# Reshaping a nanobody against an MmcQ/YjbR family protein

The surface this nanobody covers is a patch of strands and loops on a Streptomyces MmcQ/YjbR family DNA-binding protein, where aromatic and aliphatic side chains lie among charged ones. All structures and effects on binding described here are computed predictions, not measurements.

Target sequence: MSASGDRLQDTARRAALALPDVSHGYPFTPGLDVYKVAGKVFLIVTDDPDEQIITVKCEPEHARAHVRGYASITPGRYLDKRHWISLGPGPGITERLITDAVEDSYDLVAERLPRPAPRVRRARRRRVVPEPPADPRRLRQGQ

Starting binder: EVQLVESGGGVVQPGGSLRLSCVASRIIVEDRFMAWYRQTPGNQRDWLATIDANGIIEYADSVKGRFTVSRDNAKNTVYLQMNSLRPEDTALYYCRDLLDDYWGQGTLVTVSS

Predicted starting complex, target first:
Amino acid sequence: MSASGDRLQDTARRAALALPDVSHGYPFTPGLDVYKVAGKVFLIVTDDPDEQIITVKCEPEHARAHVRGYASITPGRYLDKRHWISLGPGPGITERLITDAVEDSYDLVAERLPRPAPRVRRARRRRVVPEPPADPRRLRQGQ
Amino acid sequence: EVQLVESGGGVVQPGGSLRLSCVASRIIVEDRFMAWYRQTPGNQRDWLATIDANGIIEYADSVKGRFTVSRDNAKNTVYLQMNSLRPEDTALYYCRDLLDDYWGQGTLVTVSS
Repeated sequence: MSASGDRLQDTARRAALALPDVSHGYPFTPGLDVYKVAGKVFLIVTDDPDEQIITVKCEPEHARAHVRGYASITPGRYLDKRHWISLGPGPGITERLITDAVEDSYDLVAERLPRPAPRVRRARRRRVVPEPPADPRRLRQGQ
Repeated sequence: EVQLVESGGGVVQPGGSLRLSCVASRIIVEDRFMAWYRQTPGNQRDWLATIDANGIIEYADSVKGRFTVSRDNAKNTVYLQMNSLRPEDTALYYCRDLLDDYWGQGTLVTVSS
């Protein structure tokens, strides 16, 4: 267990709980704190002192860029490796990056317009406003 | 629409074995966080085991050592091998996709002498 891992996970939880209509709990195993919007998972916090990570949904192009750009970001631990990434503490893993990752995951899952400012994620090519269903299901996520 | 279909339930004597199957459509089980649950009348569904997309498997203490999860990615199927069955294992057994919260209809296992 490390202070930087605790800070990463606390930041992610706070970011998730600041978003509307979020529920969370341990619906599967006692070691995974799962955050949902409209019944869909957007954040998993791994309560394991030996593996203090978070896992979030990410567009595949951005997921690959994160994995290449950060030593502590890997393809998603629990889920399909194209659409999910896991973040551990490490170089460049700032509170801003963590918060942005959680909010972007929420937006992808919720299929809604982006949260109102003040987000400062201007470096990404994708706007937070897209029509989000990358999944062929016709049920609306997050609504 | 995602469908999860369990099969392999039946009547077996104490000490016996059964293998349950969960065949999935419209999702790829290899990419999913899949679970087995069971339910007895009047009770909540109890978690038994999970298998994640990396193949890491976890078991509830009540079944560890007796139950084994596996999957066959070519058949898009998750299995639950149940050994040393006891009367208290009598239940309706469910497969679940944990991320999108899809459930199968269940397959009944009855352990009685």

Residues are numbered sequentially along each chain, without an antibody numbering scheme. The starting binder is the first running best, and substitutions are always in the binder.

## Design 1

After D to Y at position 52, predicted binding is reduced. In the running best, this CDR2 aspartate forms a salt bridge with target R77 and rests against target Y78. Tyrosine removes the charge and adds bulk, either of which could matter, but no reliable pose emerges.

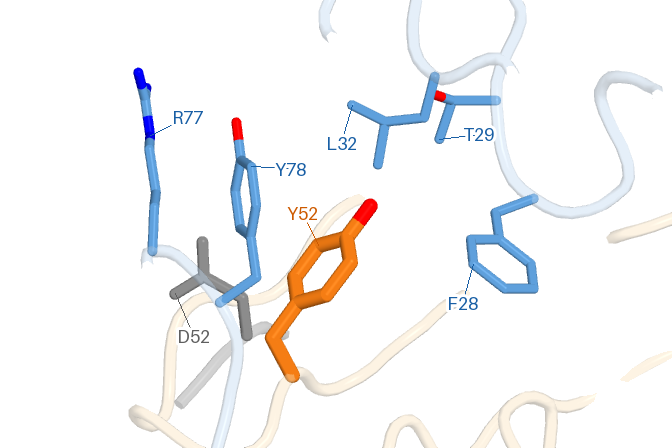
D to Y at position 52 near target R77 and Y78, with the old side chain gray, the new one orange and target residues blue. These views use one predicted model apiece and draw its polar contacts as dashes; the text follows the consensus of the predictions, so the two can differ.

## Design 2

Carrying F to D at position 33 and D to Q at position 100, the binder is predicted to bind more weakly than the running best. In CDR1, F33 lies against target F28, L32 and Y78, an oily setting for a carboxylate. In CDR3, glutamine cannot reproduce D100's salt bridge with target K40. The pose is uncertain, and either substitution could be responsible.

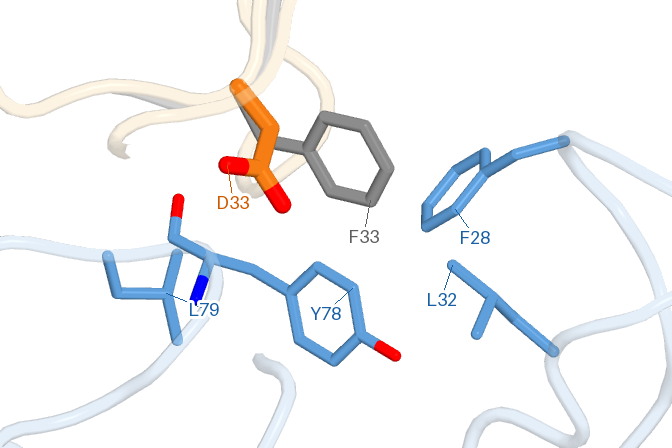
F to D at position 33, laid onto the earlier pose, near target F28, L32 and Y78.

## Design 3

Introduced together, R to K at position 96 and L to A at position 99 produce a predicted gain in binding. K96 gives up arginine's contact with target F28 and sits near the like-charged target K36, hardly an obvious benefit. A99 keeps touching target L79 and trades leucine's packing against target V41 for a backbone hydrogen bond with it. Binder F33 also reaches target L79.

A smaller side chain may let the CDR3 backbone approach more closely, though neither substitution is tested alone. This design becomes the running best.

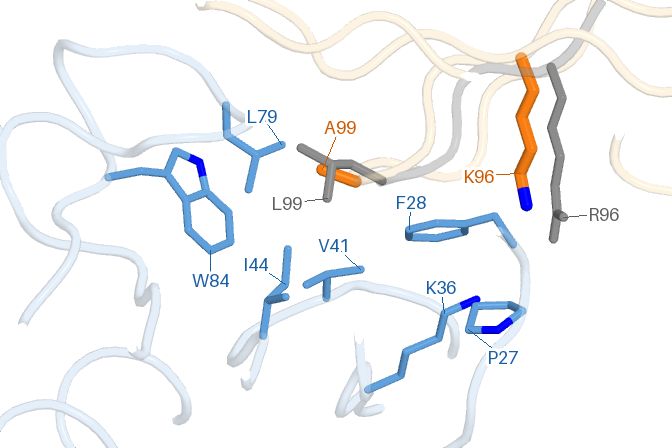
R to K at position 96 and L to A at position 99, near target F28, K36, V41 and L79.

## Design 4

The predicted effect of D to Y at position 101 is a large loss of binding. D101, salt-bridged to target K36 at the start, now only grazes target G39. So light a contact does not explain the loss, and the variant has no dependable pose to inspect.

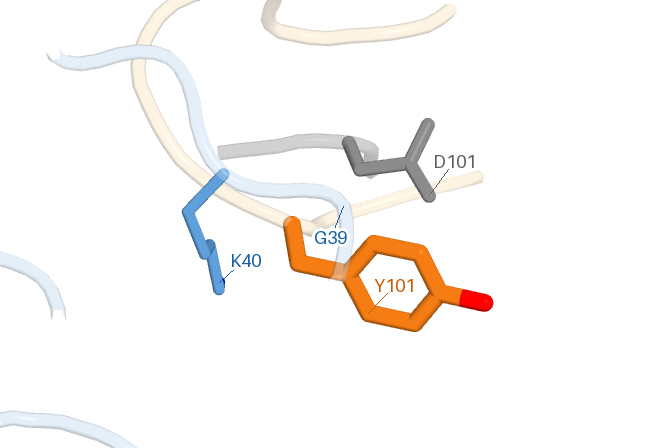
D to Y at position 101, near target G39 and K40.

## Design 5

Modelled binding falls after D to S at position 31 and L to F at position 98. S31 retains the backbone hydrogen bond with target D80 but loses aspartate's packing against it. F98 extends leucine's contact with target F28 to P27, V34 and V41, while binder Y37 loses its hydrogen bond to the backbone of target P27. These mixed changes leave the cause open.

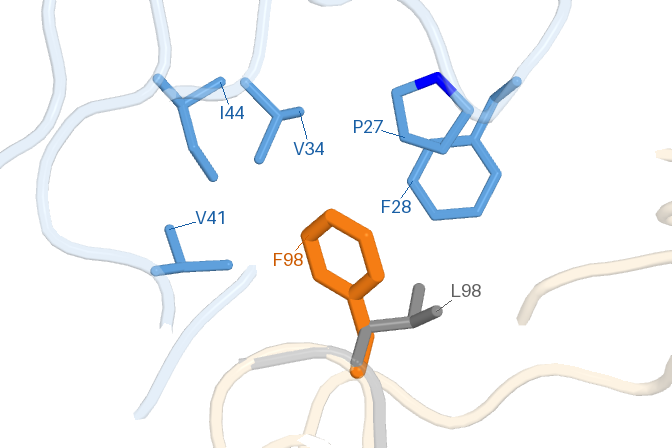
L to F at position 98, with the old binder laid onto the new pose, near target P27, F28, V34 and V41.

## Design 6

With A to V at position 53 and N to Q at position 54, the predicted interaction is far weaker. In the running best, A53 makes a backbone hydrogen bond with target Y78 and touches target L79, while N54 hydrogen-bonds to target K81 and the R77 backbone. Larger side chains may disturb this close fit, but no convincing pose is available to confirm it.

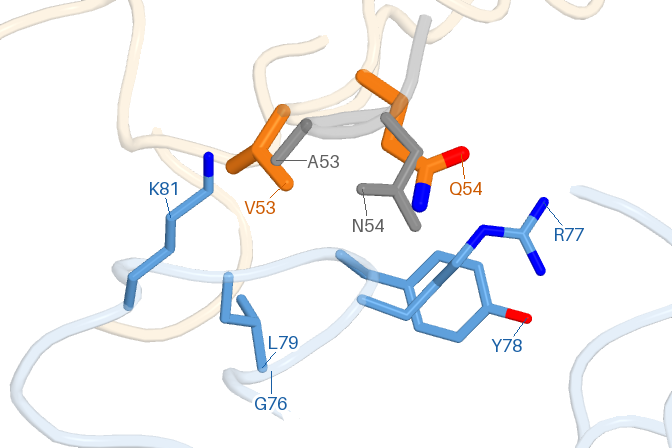
A to V at position 53 and N to Q at position 54, near target R77, Y78, L79 and K81.

## Design 7

On its own, L to F at position 98 produces a large predicted gain. Where leucine meets just target F28, the ring lies against target P27, F28, V34, K36 and V41. This broad nonpolar contact apparently outweighs the loss of binder Y37's hydrogen bond to target P27.

This design becomes the running best. It differs from design 5 only in keeping D31, which implicates serine in that earlier loss.

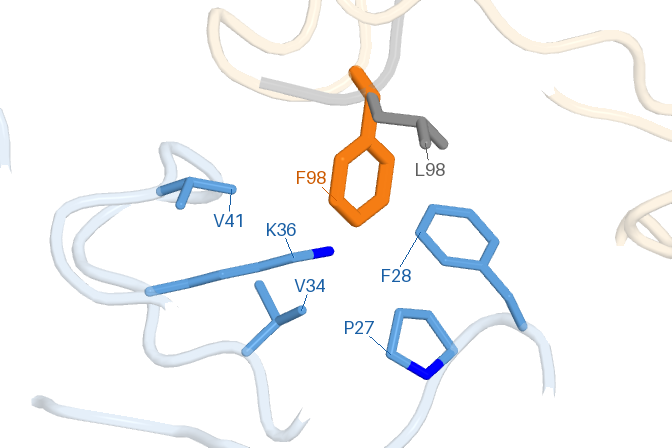
L to F at position 98, near target P27, F28, V34, K36 and V41.

## Design 8

The modelled effect of D to E at position 52 with F to L at position 98 is a steep drop in binding. No trustworthy pose is found. Restoring leucine undoes the preceding gain, so the role of glutamate, which lengthens a side chain resting on target Y78, cannot be separated out.

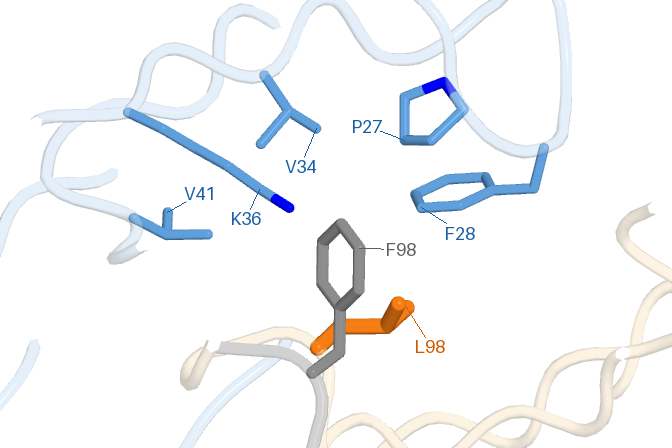
F to L at position 98, near target P27, F28, V34, K36 and V41.

## Design 9

After F to I at position 98 and D to L at position 101, predicted binding is greatly reduced. Of the ring's partners, I98 keeps only target F28. L101 adds target K40 to its contact with G39, but binder A99 stops packing against target V41 and binder D100 loses a backbone hydrogen bond to target K40. A branched aliphatic residue seems unable to cover the ring's patch, though L101 may contribute.

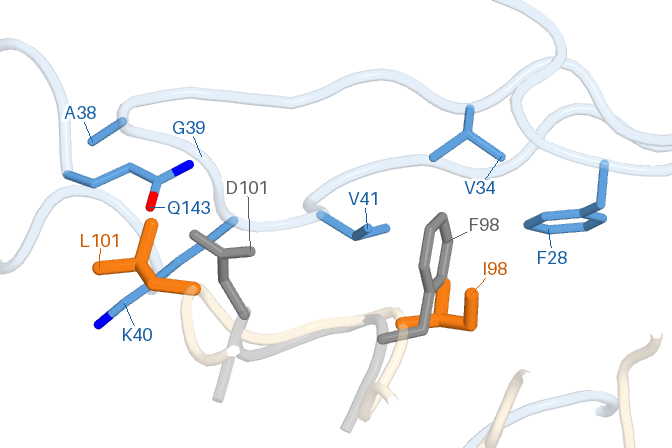
F to I at position 98 and D to L at position 101, near target F28, G39, K40 and V41.

## Design 10

Carrying T to V at position 50 and D to W at position 52, the binder is expected to bind more weakly. V50 touches target F28 as threonine does. W52 keeps target Y78 and adds L32, but binder F33 loses both, and binder N54 loses its hydrogen bond to target K81. The indole may be displacing its neighbors' contacts.

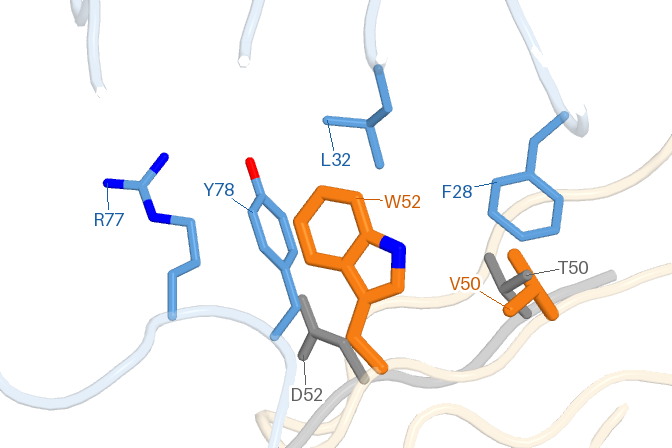
T to V at position 50 and D to W at position 52, near target F28, L32 and Y78.

## Design 11

Together, F to I at position 33 and A to I at position 99 produce a large predicted loss. I33 holds target Y78 and L79 but loses F28 and L32, and the pose shifts. I99 keeps alanine's contacts with target V41 and L79, so the visible damage is at position 33, although bulk at 99 could help move the binder.

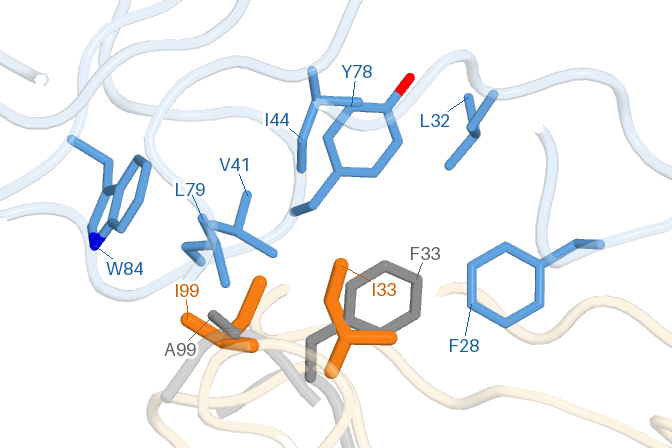
F to I at position 33 and A to I at position 99, near target F28, V41, Y78 and L79.

## Design 12

Predicted engagement is sharply reduced by D to F at position 31 with R to K at position 32. F31 finds no lasting contact, forfeiting the backbone hydrogen bond with target D80. K32 brushes target D80, where arginine brushes Y78.

The binder shifts, gaining contacts with target F28 and a salt bridge from its E58 to target R77. However, its F98 leaves target P27 and K36, and its A99 loses the backbone bond with target V41. The new contacts apparently cannot compensate.

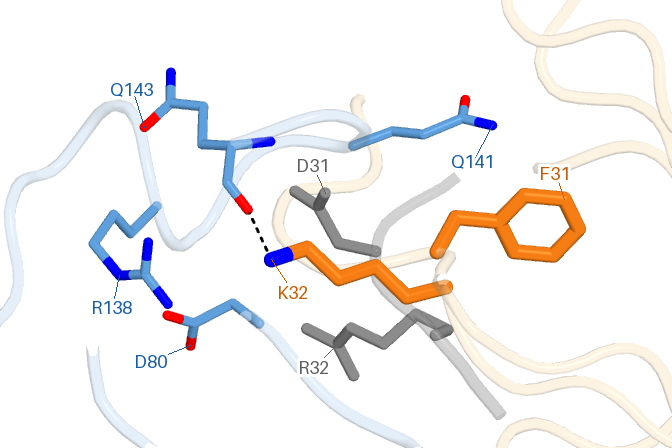
D to F at position 31 and R to K at position 32, with the old binder laid onto the new pose, near target D80.

## Design 13

After A to W at position 53 and F to M at position 98, modelled binding is much weaker. No credible pose results. Tryptophan may crowd the backbone pairing with target Y78, while flexible methionine lacks the flat face that F98 presents to the patch around target F28.

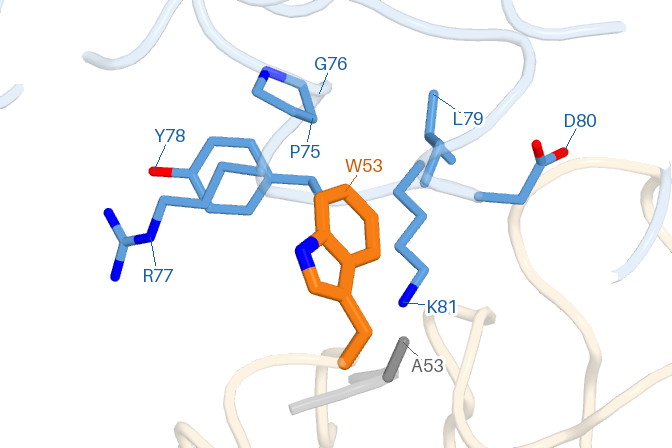
A to W at position 53, near target R77, Y78 and L79.

## Design 14

With F to M at position 33 and D to L at position 100, the predicted interaction is far weaker. The pose is unresolved. Methionine removes a ring spanning target F28, L32, Y78 and L79, and leucine puts a nonpolar side chain where D100 has a backbone hydrogen bond to positively charged target K40.

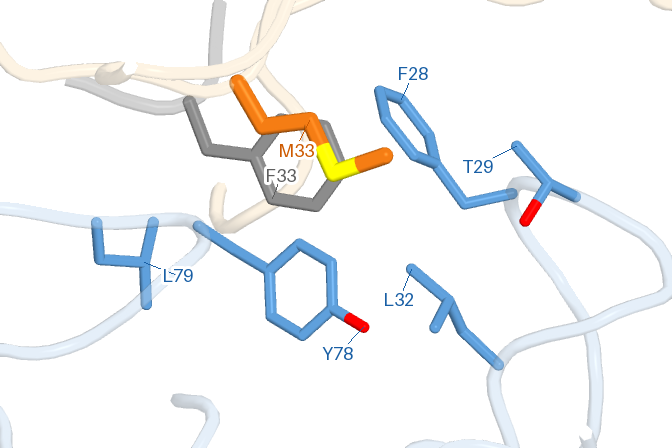
F to M at position 33, near target F28, L32, Y78 and L79.

## Design 15

Introducing F to Y at position 33 and D to E at position 100 produces a large predicted loss. Y33 keeps target F28, Y78 and L79 but loses L32. E100 exchanges the backbone bond to target K40 for a salt bridge with target K57. These modest changes do not readily explain so large a drop.

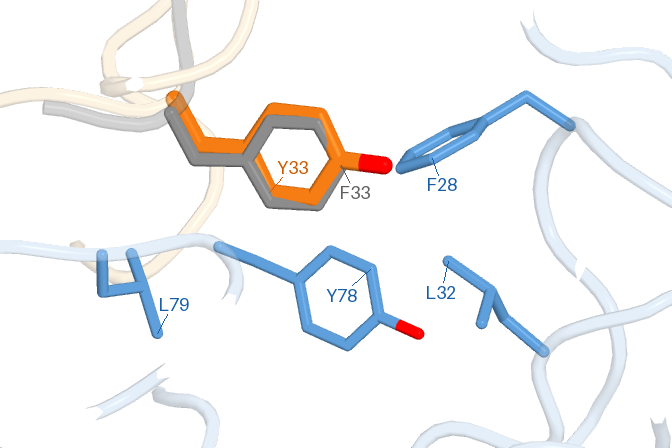
F to Y at position 33, near target F28, L32, Y78 and L79.

## Design 16

The computed effect of F to M at position 33 with D to L at position 101 is much poorer binding. Again, no reliable pose emerges. Losing the ring against target F28 and Y78 may matter, but leucine beside target G39 also appears in design 9, so neither substitution is cleared.

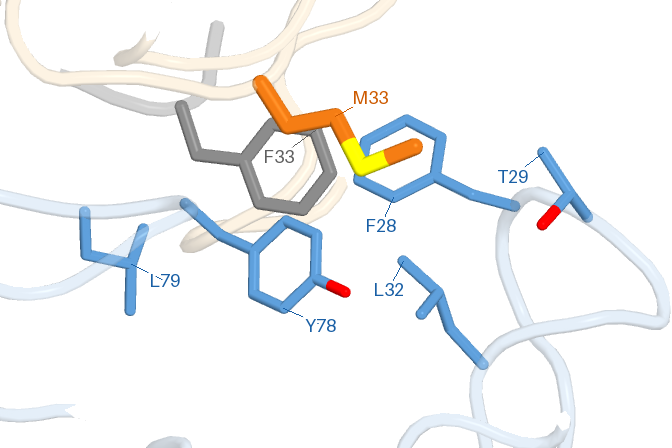
F to M at position 33, alongside target F28, T29, L32 and Y78.

## Design 17

After T to F at position 50 and N to D at position 54, predicted binding improves. F50 keeps the contact with target F28, now ring against ring. D54 turns a hydrogen bond with target K81 into a salt bridge, and its other hydrogen bond moves from the backbone of target R77 to that of Y78. Binder F33 loses target L32.

Charge pairing and aromatic packing are both plausible sources of the gain. This design becomes the running best.

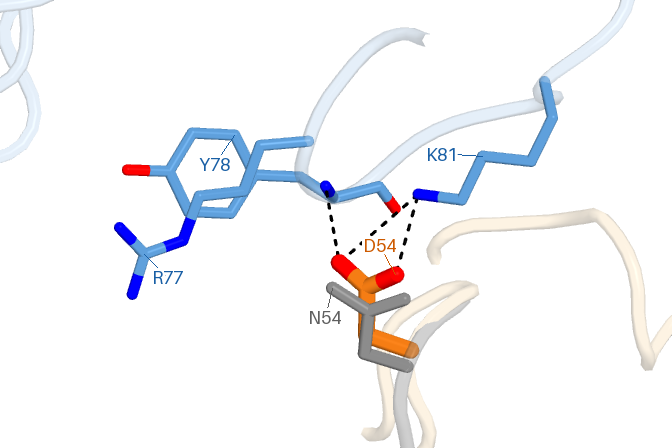
N to D at position 54, near target R77, Y78 and K81.

## Design 18

Carrying E to L at position 58, the binder roughly matches the running best in predicted binding. Glutamate rests against target P30, whereas leucine only skims target T29, suggesting that this contact contributes little. The running best keeps E58.

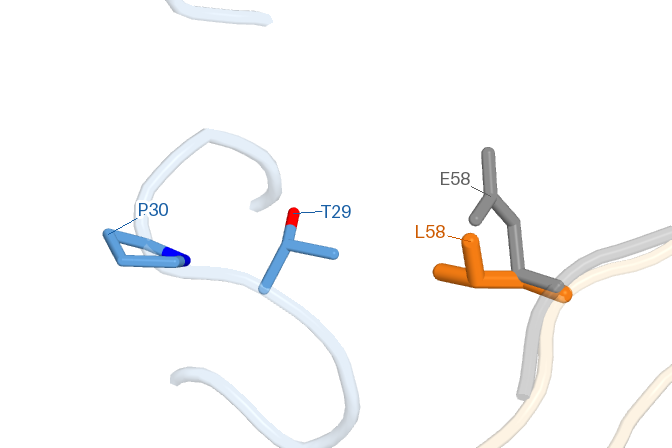
E to L at position 58, near target T29 and P30.

## What this target wants

Design 17 is the overall best, predicted to bind far better than the start through a confidently modelled interface. It carries F50, D54, K96, F98 and A99.

Final binder: EVQLVESGGGVVQPGGSLRLSCVASRIIVEDRFMAWYRQTPGNQRDWLAFIDADGIIEYADSVKGRFTVSRDNAKNTVYLQMNSLRPEDTALYYCKDFADDYWGQGTLVTVSS

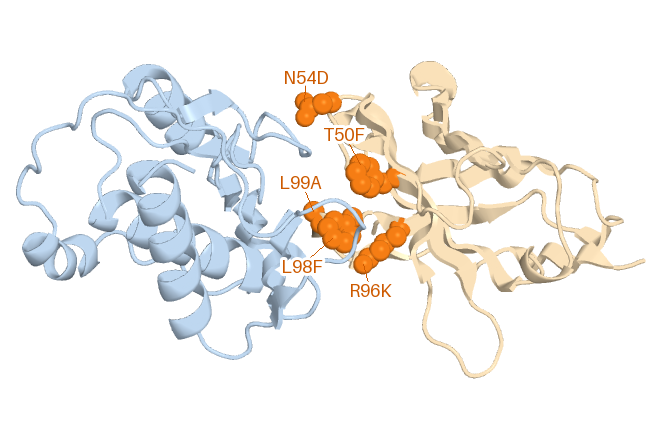
The final complex, with the target pale blue, the binder pale orange and side chains that differ from the start as orange spheres.

The predictions favor aromatic rings around target F28. The clearest case is binder F98, which also covers target P27, V34, K36 and V41. Binder F33 links target F28 to Y78 and L79, with binder W47 and F50 adding further contact to target F28.

Around these rings, they favor compact residues making backbone hydrogen bonds: binder D31 with target D80, A53 with target Y78, A99 with target V41 and D100 with target K40. An aspartate at binder position 54 suits target K81, though its benefit is seen only alongside F50, as that of A99 is only alongside K96.

The predictions argue against nonaromatic residues at binder position 98, serine at 31, and tyrosine at 52 or 101. Replacing binder F33 or D100, or enlarging A53, also accompanies losses, always in paired substitutions. An added contact appears to help only when the existing rings and backbone bonds largely stay in place.